# Designing an antibody Fv against a helical face with a charged rim

A surface that mixes oily and charged side chains poses two problems at once: a binder must cover the nonpolar part while giving each charge it buries a partner to replace water. The target here, a plasmid stabilization protein from Verrucomicrobiota, presented such a site, a mostly helical face with leucines and aromatic rings among acids and arginines.

Target sequence: MKPYVFHREADEEFLEALRYYARISPELGGRFYDEMEKLLGDVRKAPLRYRVIRQPVRRHLSEIFPYALFYVDRPEDVWVLAVAHFRRKPLYWTHRLG

Starting Fv: VH: QVQLVQSGAEVKKPGSSVKVSCKASGYLFRYSVLHWVRQAPGQGLEWMGWIFFAEDETQYNEKFKGRVTITADKSTSTAYMELSSLRSEDTAVYYCARLSYYNRYWGQGTTVTVSS VL: DIQMTQSPSSLSASVGDRVTITCKASQNINNLLAWYQQKPGKAPKSLISSASYLQSGVPSRFSGSGSGTDFTLTISSLQPEDFATYFCQQYGSSPLTFGQGTKVEIK

Structure prediction before any mutation:
């Protein structure tokens, strides 16, 4: 599988979402983790499969939780820019591109 | 592939401590919880505690009365379980495990023998 | 602590038999129960989570059912490789606890 790297702010978003669901219940936190692992695995297996939102950024949606992965397929890795709740403002992560 | 690779077998004297390592690869280590479970010869499985790597948050089984300490080294993706004040009844195989809803993985086990 | 009681403690069965193992929790754990298979000298292998969710790579002859306090693992047609000890485990409350195990022997 292709390597991956989380942007620091995406890392913080993932941790915050995990804490949120885990405080509701340990099971729900575990299910959220598993769903994000699945989404990242899907992207790492086929980085070009998912919809381009704004070049070069692609989006992969969860069907179970109101979250999406936003990422860039780089030569060496999959760069995860955001772990984004559906209610976030569109394109809020664009400053992360540099 | 998810892998949990544990340190080798140890022989210890009563009253000493043992520290077992568990190196993780192939999954989102930083965002995961790792459990420690032991099994005495011919006995069932006994949960010792867990660690959430990102926060260094732990929970322990009170049965061990503060003898167990679980830590992590994020730079090497390695968790450690230290059991102090060893007794003969601590002779067991010690496992680290990732026990998530969809994916459950176990280390190969580390045999710890406590004998005088 | 939540006590997990398995029955039977052991059984002997023939290849092709339907095998049923039960697990009873001392308190309501909803569906927060897992089943494991362990062969001598090996680490446990996860079979089922959340009472009925079959783990990847586990043969479809394994199934789980139940909720609350009463749970069942079923092997619909026993195979020679199913000789092992089976454990249930609750994760609804700390400390996490395991059943004593059920040893399945092939006749």
């Amino acid at each position: 599988m292709k390597p991956y790297v989380f942007h620091r702010e995406a890392d913080e978003e993932f941790l915050e979402a995990l804490r949120y669901y885990a405080r509701i219940s340990p099971e729900l936190g575990g299910r959220f983790y598993d769903e994000m692992e699945k989404l990242l695995g899907d992207v790492r297996k086929a980085p070009l499969r998912y919809r381009v939102i704004r070049q070069p950024v692609r989006r992969h949606l969860s069907e179970i939780f109101p979250y999406a992965l936003f990422y860039v397929d780089r030569p060496e890795d999959v760069w995860v820019l955001a772990v984004a709740h559906f209610r976030r403002k569109p394109l809020y992560w664009t400053h992360r591109l540099g | 592939q998810v892998q949990l690779v544990q340190s080798g077998a140890e022989v210890k004297k009563p009253g000493s401590s043992v520290k077992v390592s568990c190196k993780a690869s192939g999954y989102l280590f930083r965002y995961s919880v790792l459990h420690w479970v032991r099994q005495a010869p011919g006995q069932g499985l006994e949960w010792m505690g867990w660690i959430f790597f990102a926060e260094d948050e732990t929970q322990y089984n009170e049965k061990f009365k503060g003898r167990v300490t679980i830590t992590a080294d994020k730079s090497t993706s390695t968790a450690y379980m230290e059991l102090s004040s060893l007794r003969s009844e601590d002779t067991a195989v010690y496992y680290c495990a990732r026990l998530s809803y969809y994916n459950r993985y176990w280390g190969q086990g580390t045999t710890v023998t406590v004998s005088s | 602590d939540i006590q997990m009681t398995q029955s039977p403690s052991s059984l002997s069965a023939s290849v092709g038999d339907r095998v049923t193992i039960t697990c009873k929790a001392s308190q309501n754990i909803n569906n927060l129960l897992a089943w494991y298979q362990q062969k001598p000298g090996k680490a446990p292998k996860s079979l089922i989570s959340s009472a009925s969710y079959l783990q990847s790579g586990v043969p479809s002859r394994f199934s789980g059912s139940g909720s609350g306090t009463d749970f069942t693992l079923t092997i619909s047609s026993l195979q020679p490789e199913d000789f092992a000890t089976y454990f249930c485990q609750q994760y609804g409350s700390s400390p996490l606890t395991f059943g004593q195990g059920t040893k399945v022997e092939i006749k």

Nothing was measured at the bench; all structures and outcomes are computed predictions. Numbering runs sequentially along each chain. Binder residues carry VH or VL, and residues without a chain label belong to the target. Each trial was compared with the parent, the best design up to that point.

In the starting model, the heavy chain made nearly all the contacts. CDR-H1 lay across a nonpolar patch that included F6, F14, L15, L18 and Y33, CDR-H2 met L15 and R19, and CDR-H3 gathered around D34. The light chain touched E27.

## Trial 1: VH R30Y

With VH R30Y, the Fv was predicted to bind far more loosely. In the parent, this CDR-H1 arginine formed a salt bridge with D11; with tyrosine, the complex could not be modelled with confidence. A neutral ring cannot balance a carboxylate, so the lost charge pair was the likely cause. The change was dropped.

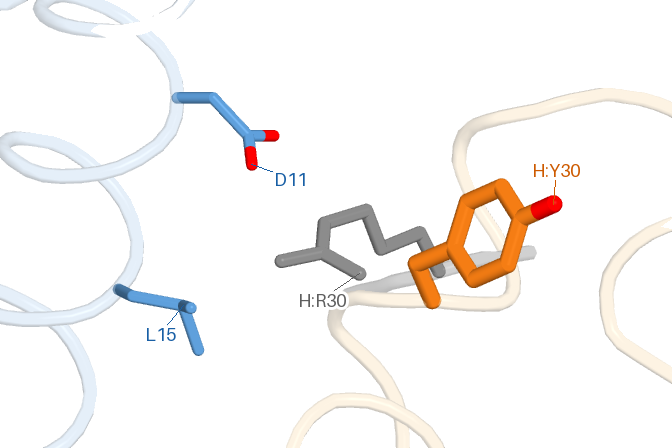
VH R30Y beside D11 and L15, with the old side chain in gray, the new one in orange and target residues in blue. In every panel, a dashed line is a polar contact in that particular model; the text counts only contacts that most of the models share.

## Trial 2: VH S100R and VH Y101E

As a result of VH S100R and VH Y101E, predicted affinity fell sharply. In CDR-H3, VH S100 had hydrogen-bonded to D34, while VH Y101 lay against R31 and bonded to D34 through its backbone. The new charges looked complementary to D34 and R31 on paper, yet no reliable binding arrangement emerged. Crowding by arginine or loss of the ring could have been responsible. Neither change was kept.

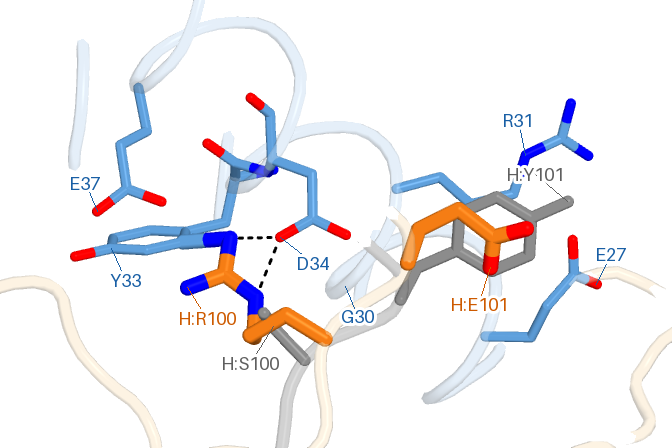
VH S100R and VH Y101E with target E27, G30, R31, Y33, D34 and E37.

## Trial 3: VH F52L

The computed effect of VH F52L on binding was strongly unfavorable. The CDR-H2 phenylalanine had rested on L15, and the leucine variant could not be placed with any certainty. Leucine is also nonpolar, but smaller and branched, and in this parent it apparently could not stand in for the ring. The starting design remained the parent.

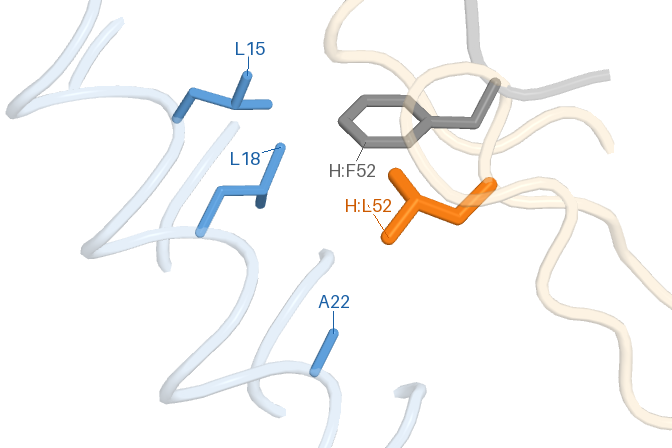
VH F52L near target L15, L18 and A22.

## Trial 4: VL L32V and VL S94Y

Carrying VL L32V and VL S94Y, the Fv was predicted to bind more tightly. The valine in CDR-L1 touched E27, as the leucine had. In CDR-L3, neither serine nor tyrosine at VL 94 held a consistent target contact, and elsewhere VH N103 lost its hydrogen bond to E37. These contacts did not explain the gain, and neither change could be credited alone. Both were carried forward.

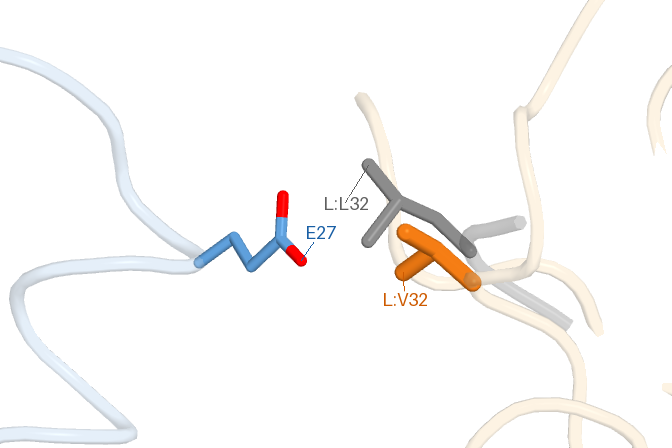
VL L32V next to target E27.

## Trial 5: VH Y31F and VH Y101R

After VH Y31F and VH Y101R, modelled affinity dropped steeply. VH Y31 had nestled among F6, F14, L15, L18 and Y33 while hydrogen-bonding to D11, and VH Y101 had covered E27, G30 and R31. The variant gave no trustworthy complex. Phenylalanine lacks the hydroxyl that could serve D11, and arginine would bring a positive charge near R31, so either might have hurt. The parent was retained.

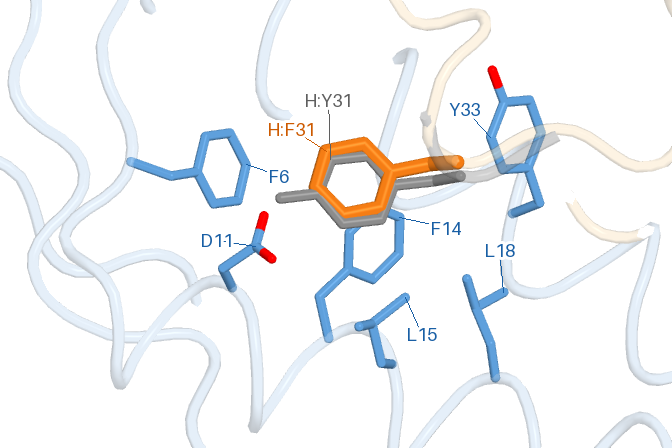
VH Y31F among target F6, D11, F14, L15, L18 and Y33.

## Trial 6: VH Y101E

On its own, VH Y101E had a strongly unfavorable predicted effect. Glutamate still touched R31 and made a backbone hydrogen bond to D34, but gave up the tyrosine's contacts with E27 and G30. New CDR-H2 contacts with R19 and R23 did not compensate. A helical glycine such as G30 leaves a flat spot that probably suits a ring, whereas an acid there would sit between E27 and D34. The change was discarded.

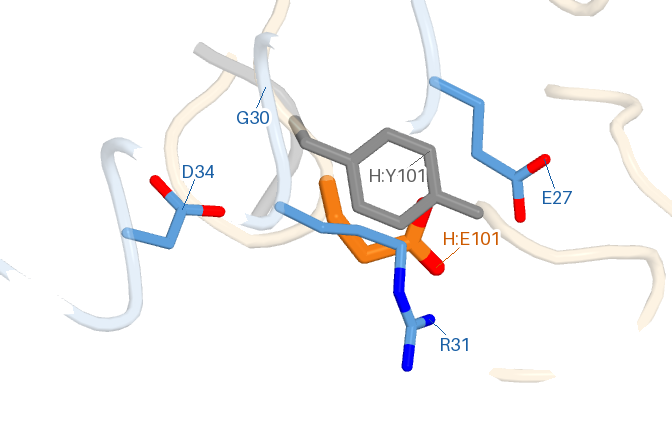
VH Y101E with target E27, G30, R31 and D34.

## Trial 7: VH V33F

With VH V33F, the Fv was expected to bind about as well as the parent. The CDR-H1 valine had made no lasting contact, whereas phenylalanine reached L18 and A22. Polar links to R23, Y33 and E27 appeared elsewhere, while VH L28 lost touch with F14. The ring seemed to fit, but the added contacts brought no clear benefit, and the parent stayed.

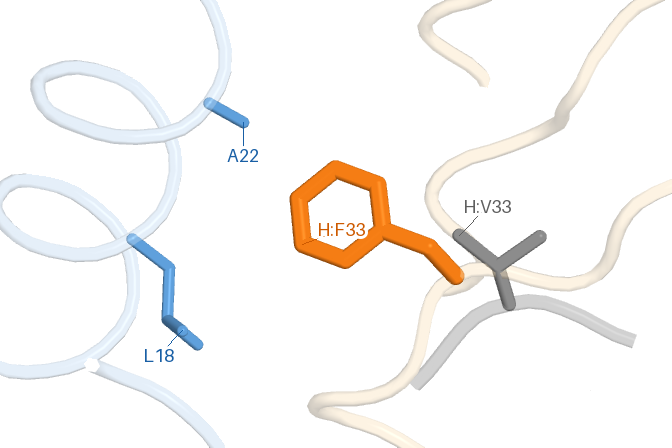
VH V33F facing target L18 and A22.

## Trial 8: VH F52L

When VH F52L was made in the current parent, predicted affinity rose sharply. Phenylalanine had contacted L15; leucine lay against L18 and R19. Its neighbors engaged too, with VH W50 on A22, VH E55 on L15 and VH E57 on R19, although VH Y31 and VH Y102 shed some packing. The smaller residue may have let CDR-H2 settle along the helix.

This same change had fared very poorly in trial 3, and the two parents differed only by VL L32V and VL S94Y. Its predicted value therefore depended on the light chain, perhaps through how the whole Fv sat. The variant became the parent.

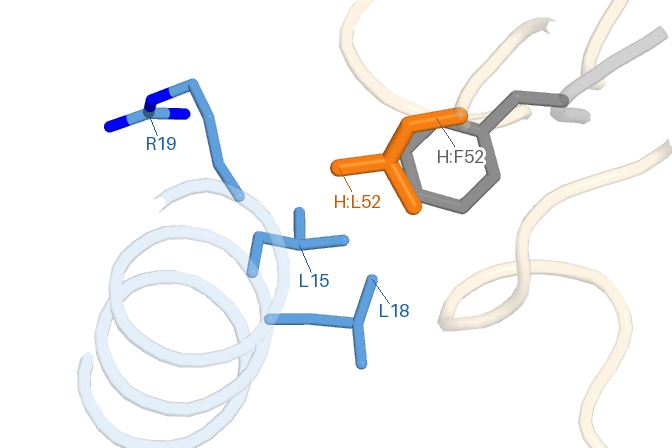
VH F52L with target L15, L18 and R19.

## Trial 9: VL G92Y and VL Y94S

Together, VL G92Y and VL Y94S were computed to be highly unfavorable. VL G92 had only grazed S25, P26 and E27. VL Y94, however, now had a defined role in the parent, lying on S25 and P26 and hydrogen-bonding to the backbone of A22. The variant had no dependable placement. Removing that tyrosine was a plausible cause, though added bulk at VL 92 could not be excluded. Neither change was adopted.

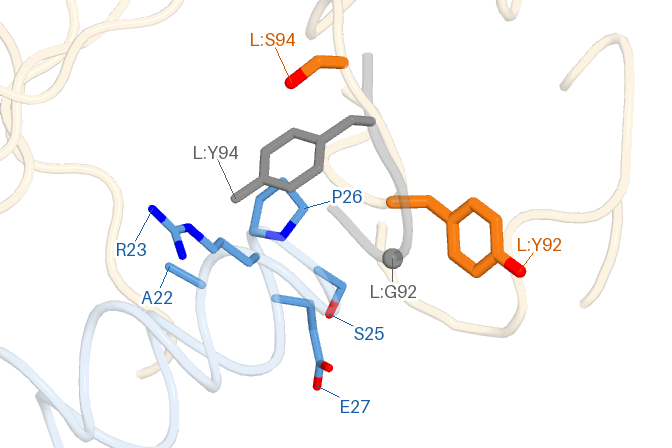
VL G92Y and VL Y94S with target A22, R23, S25, P26 and E27.

## Trial 10: VH N103R and VL Y94D

With VH N103R and VL Y94D, the modelled Fv bound much more loosely. VH N103 in CDR-H3 had only brushed D34, while VL Y94 had engaged A22, S25 and P26. The new complex was too uncertain to interpret. Aspartate can neither cover a proline as a ring does nor donate a hydrogen bond from its charged side chain, but the long arginine may also have interfered. The parent was unchanged.

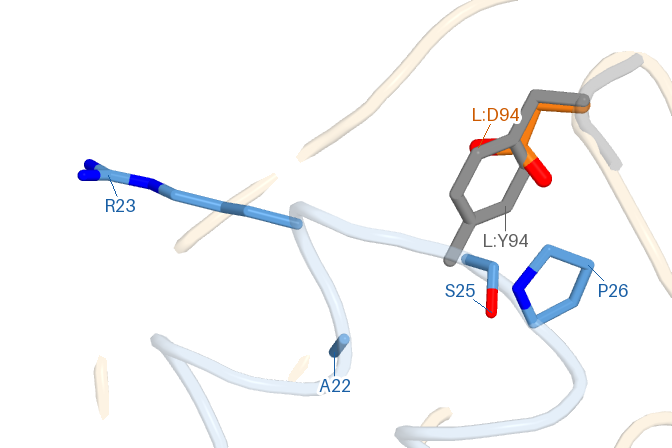
VL Y94D, overlaid on the earlier design's pose, with target A22, R23, S25 and P26.

## Trial 11: VH V33F and VL G92Y

As a result of VH V33F and VL G92Y, predicted affinity increased. VH V33 had scarcely reached L18 and A22; phenylalanine pressed against both and against G29. VL Y92 stayed as marginal as the glycine had been. CDR-H1 also redistributed its contacts: VH Y27 gained Y4, E37 and L40, while VH L28 lost F14 and its backbone bond to Y33, and VH S32 left Y33.

Better filling near L18 was a reasonable explanation, but VH V33F alone had been neutral in an earlier parent, so the credit belonged to the pair. Both changes entered the parent.

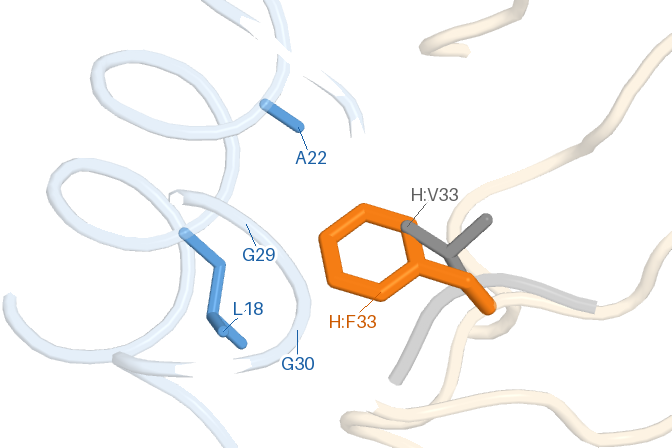
VH V33F with target L18, A22, G29 and G30.

## Trial 12: VH Y31W

The predicted effect of VH Y31W was unfavorable. Tryptophan kept the tyrosine's partners, including a hydrogen bond to D11, and added Y4. VH S32 and VH R98 gained contacts too, but VH Y27 lost its packing against E37 and L40 and its hydrogen bond to R44. The larger ring may have fitted only by displacing another part of its loop. Tyrosine was kept.

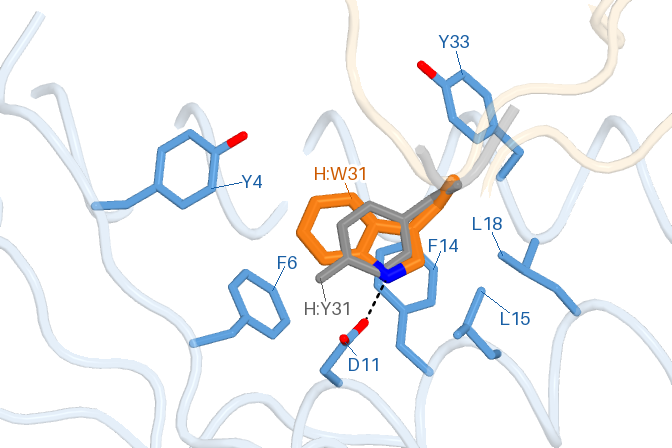
VH Y31W among target Y4, F6, D11, F14, L15, L18 and Y33.

## Trial 13: VH Y27W and VH Y31L

Bearing VH Y27W and VH Y31L, the Fv was predicted to bind far more weakly. VH Y27 had contacted Y4, E37, L40 and R44, whereas tryptophan merely skimmed Y4 and Y33. VH L31 touched only D11, without the hydrogen bond or the nonpolar contacts of tyrosine. VH F29 picked up F6, F14 and L40, suggesting a rearranged loop, and CDR-H3 lost some packing. Both changes were set aside.

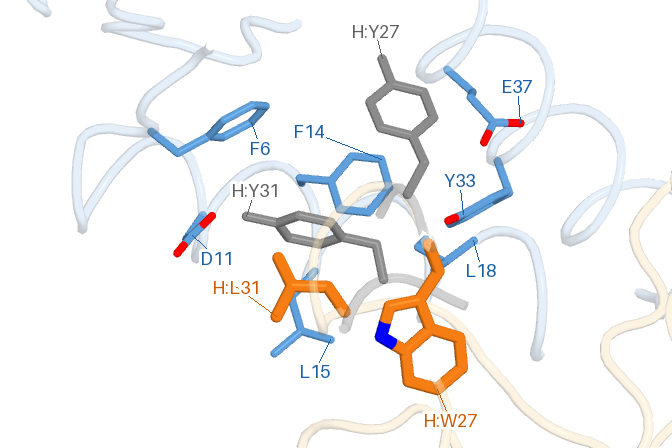
VH Y27W and VH Y31L with target F6, D11, F14, L15, L18, Y33 and E37.

## Trial 14: VL S93P and VL Y94K

Following VL S93P and VL Y94K, computed affinity decreased greatly. VL S93 had made only glancing contact with P26, beside the hold of VL Y94 on A22, S25 and P26. No convincing bound structure was found. Proline could have distorted CDR-L3, and flexible lysine offers no flat face to P26. The parent stood.

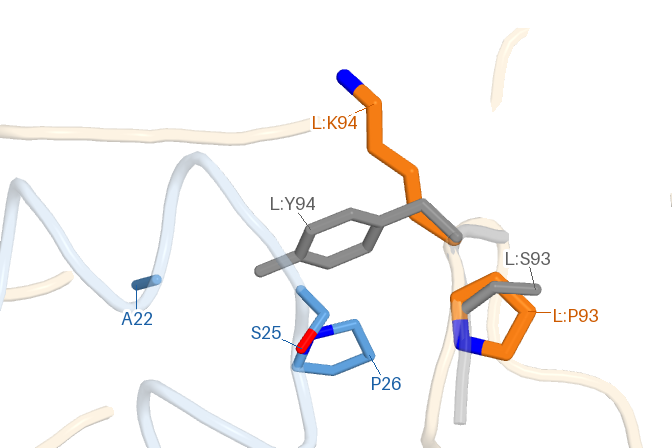
VL S93P and VL Y94K, overlaid on the earlier design's pose, with target A22, S25 and P26.

## Trial 15: VH S100G and VL V32L

The modelled effect of VH S100G with VL V32L was strongly unfavorable. VH S100 had leaned on Y33 and hydrogen-bonded to D34, while glycine hardly met G30 and D34. VL 32 touched E27 either way. Contacts around Y33 were reshuffled, and VH Y27 lost its bond to R44. The missing serine hydroxyl was the more visible loss, but VL V32L also undid part of the favorable pair from trial 4. Neither change was kept.

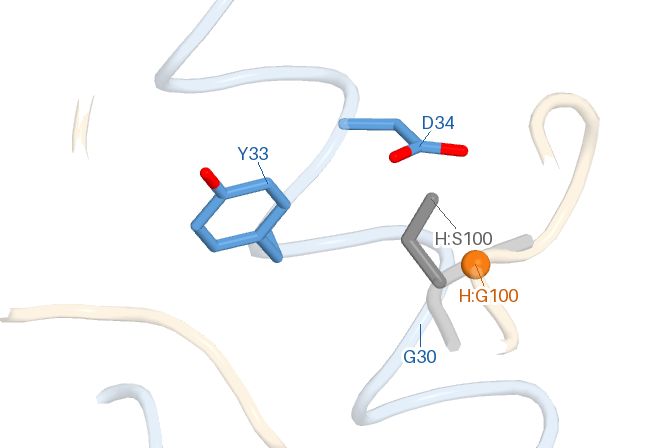
VH S100G with target G30, Y33 and D34.

## The resulting design

The best design was that of trial 11, which combined VH V33F and VH F52L with VL L32V, VL G92Y and VL S94Y. It was predicted to bind far better than the start, with a confidently modelled interface.

Final Fv: VH: QVQLVQSGAEVKKPGSSVKVSCKASGYLFRYSFLHWVRQAPGQGLEWMGWILFAEDETQYNEKFKGRVTITADKSTSTAYMELSSLRSEDTAVYYCARLSYYNRYWGQGTTVTVSS VL: DIQMTQSPSSLSASVGDRVTITCKASQNINNVLAWYQQKPGKAPKSLISSASYLQSGVPSRFSGSGSGTDFTLTISSLQPEDFATYFCQQYYSYPLTFGQGTKVEIK

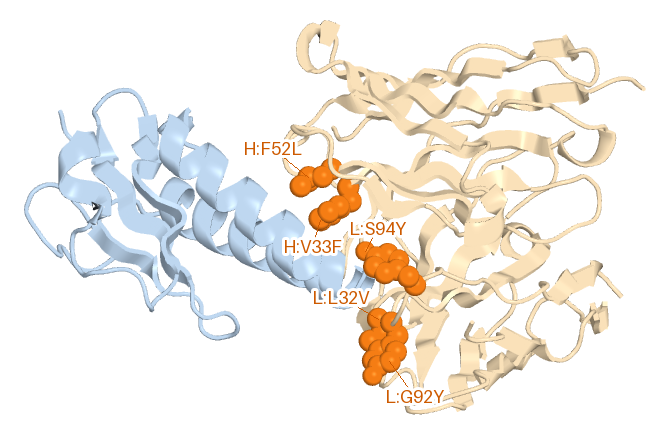
The whole final complex, with the target in pale blue, the binder in pale orange and side chains that differ from the start as orange spheres.

## What this target wants from a binder

On the nonpolar patch, the predictions favored tyrosine at VH 31, whose ring covered the patch while the residue also bonded to D11. Tryptophan did worse, as did pairs containing phenylalanine or leucine there. VH Y27 and VH L28 extended the cover toward Y4 and L40. Around L18, the preference was for leucine at VH 52, once the light chain had changed, and for phenylalanine at VH 33 in company with VL Y92.

At the rim, the favored models paired VH R30 with D11, VH E55 with R19 and VH E57 with R23, although those two acids were never varied. D34 took hydrogen bonds from the small, polar VH S100 and the CDR-H3 backbone. Tyrosines lay over G30 and R31 from VH 101, and over S25 and P26 from VL 94. Every replacement of VL Y94 fared much worse, though each came with a second change.

The predictions argued against removing the charge at VH 30, trading these tyrosines for charged or small residues, and enlarging VH 31. They also cautioned against judging a change by added contacts alone, or assuming that its effect will carry over from one parent to another.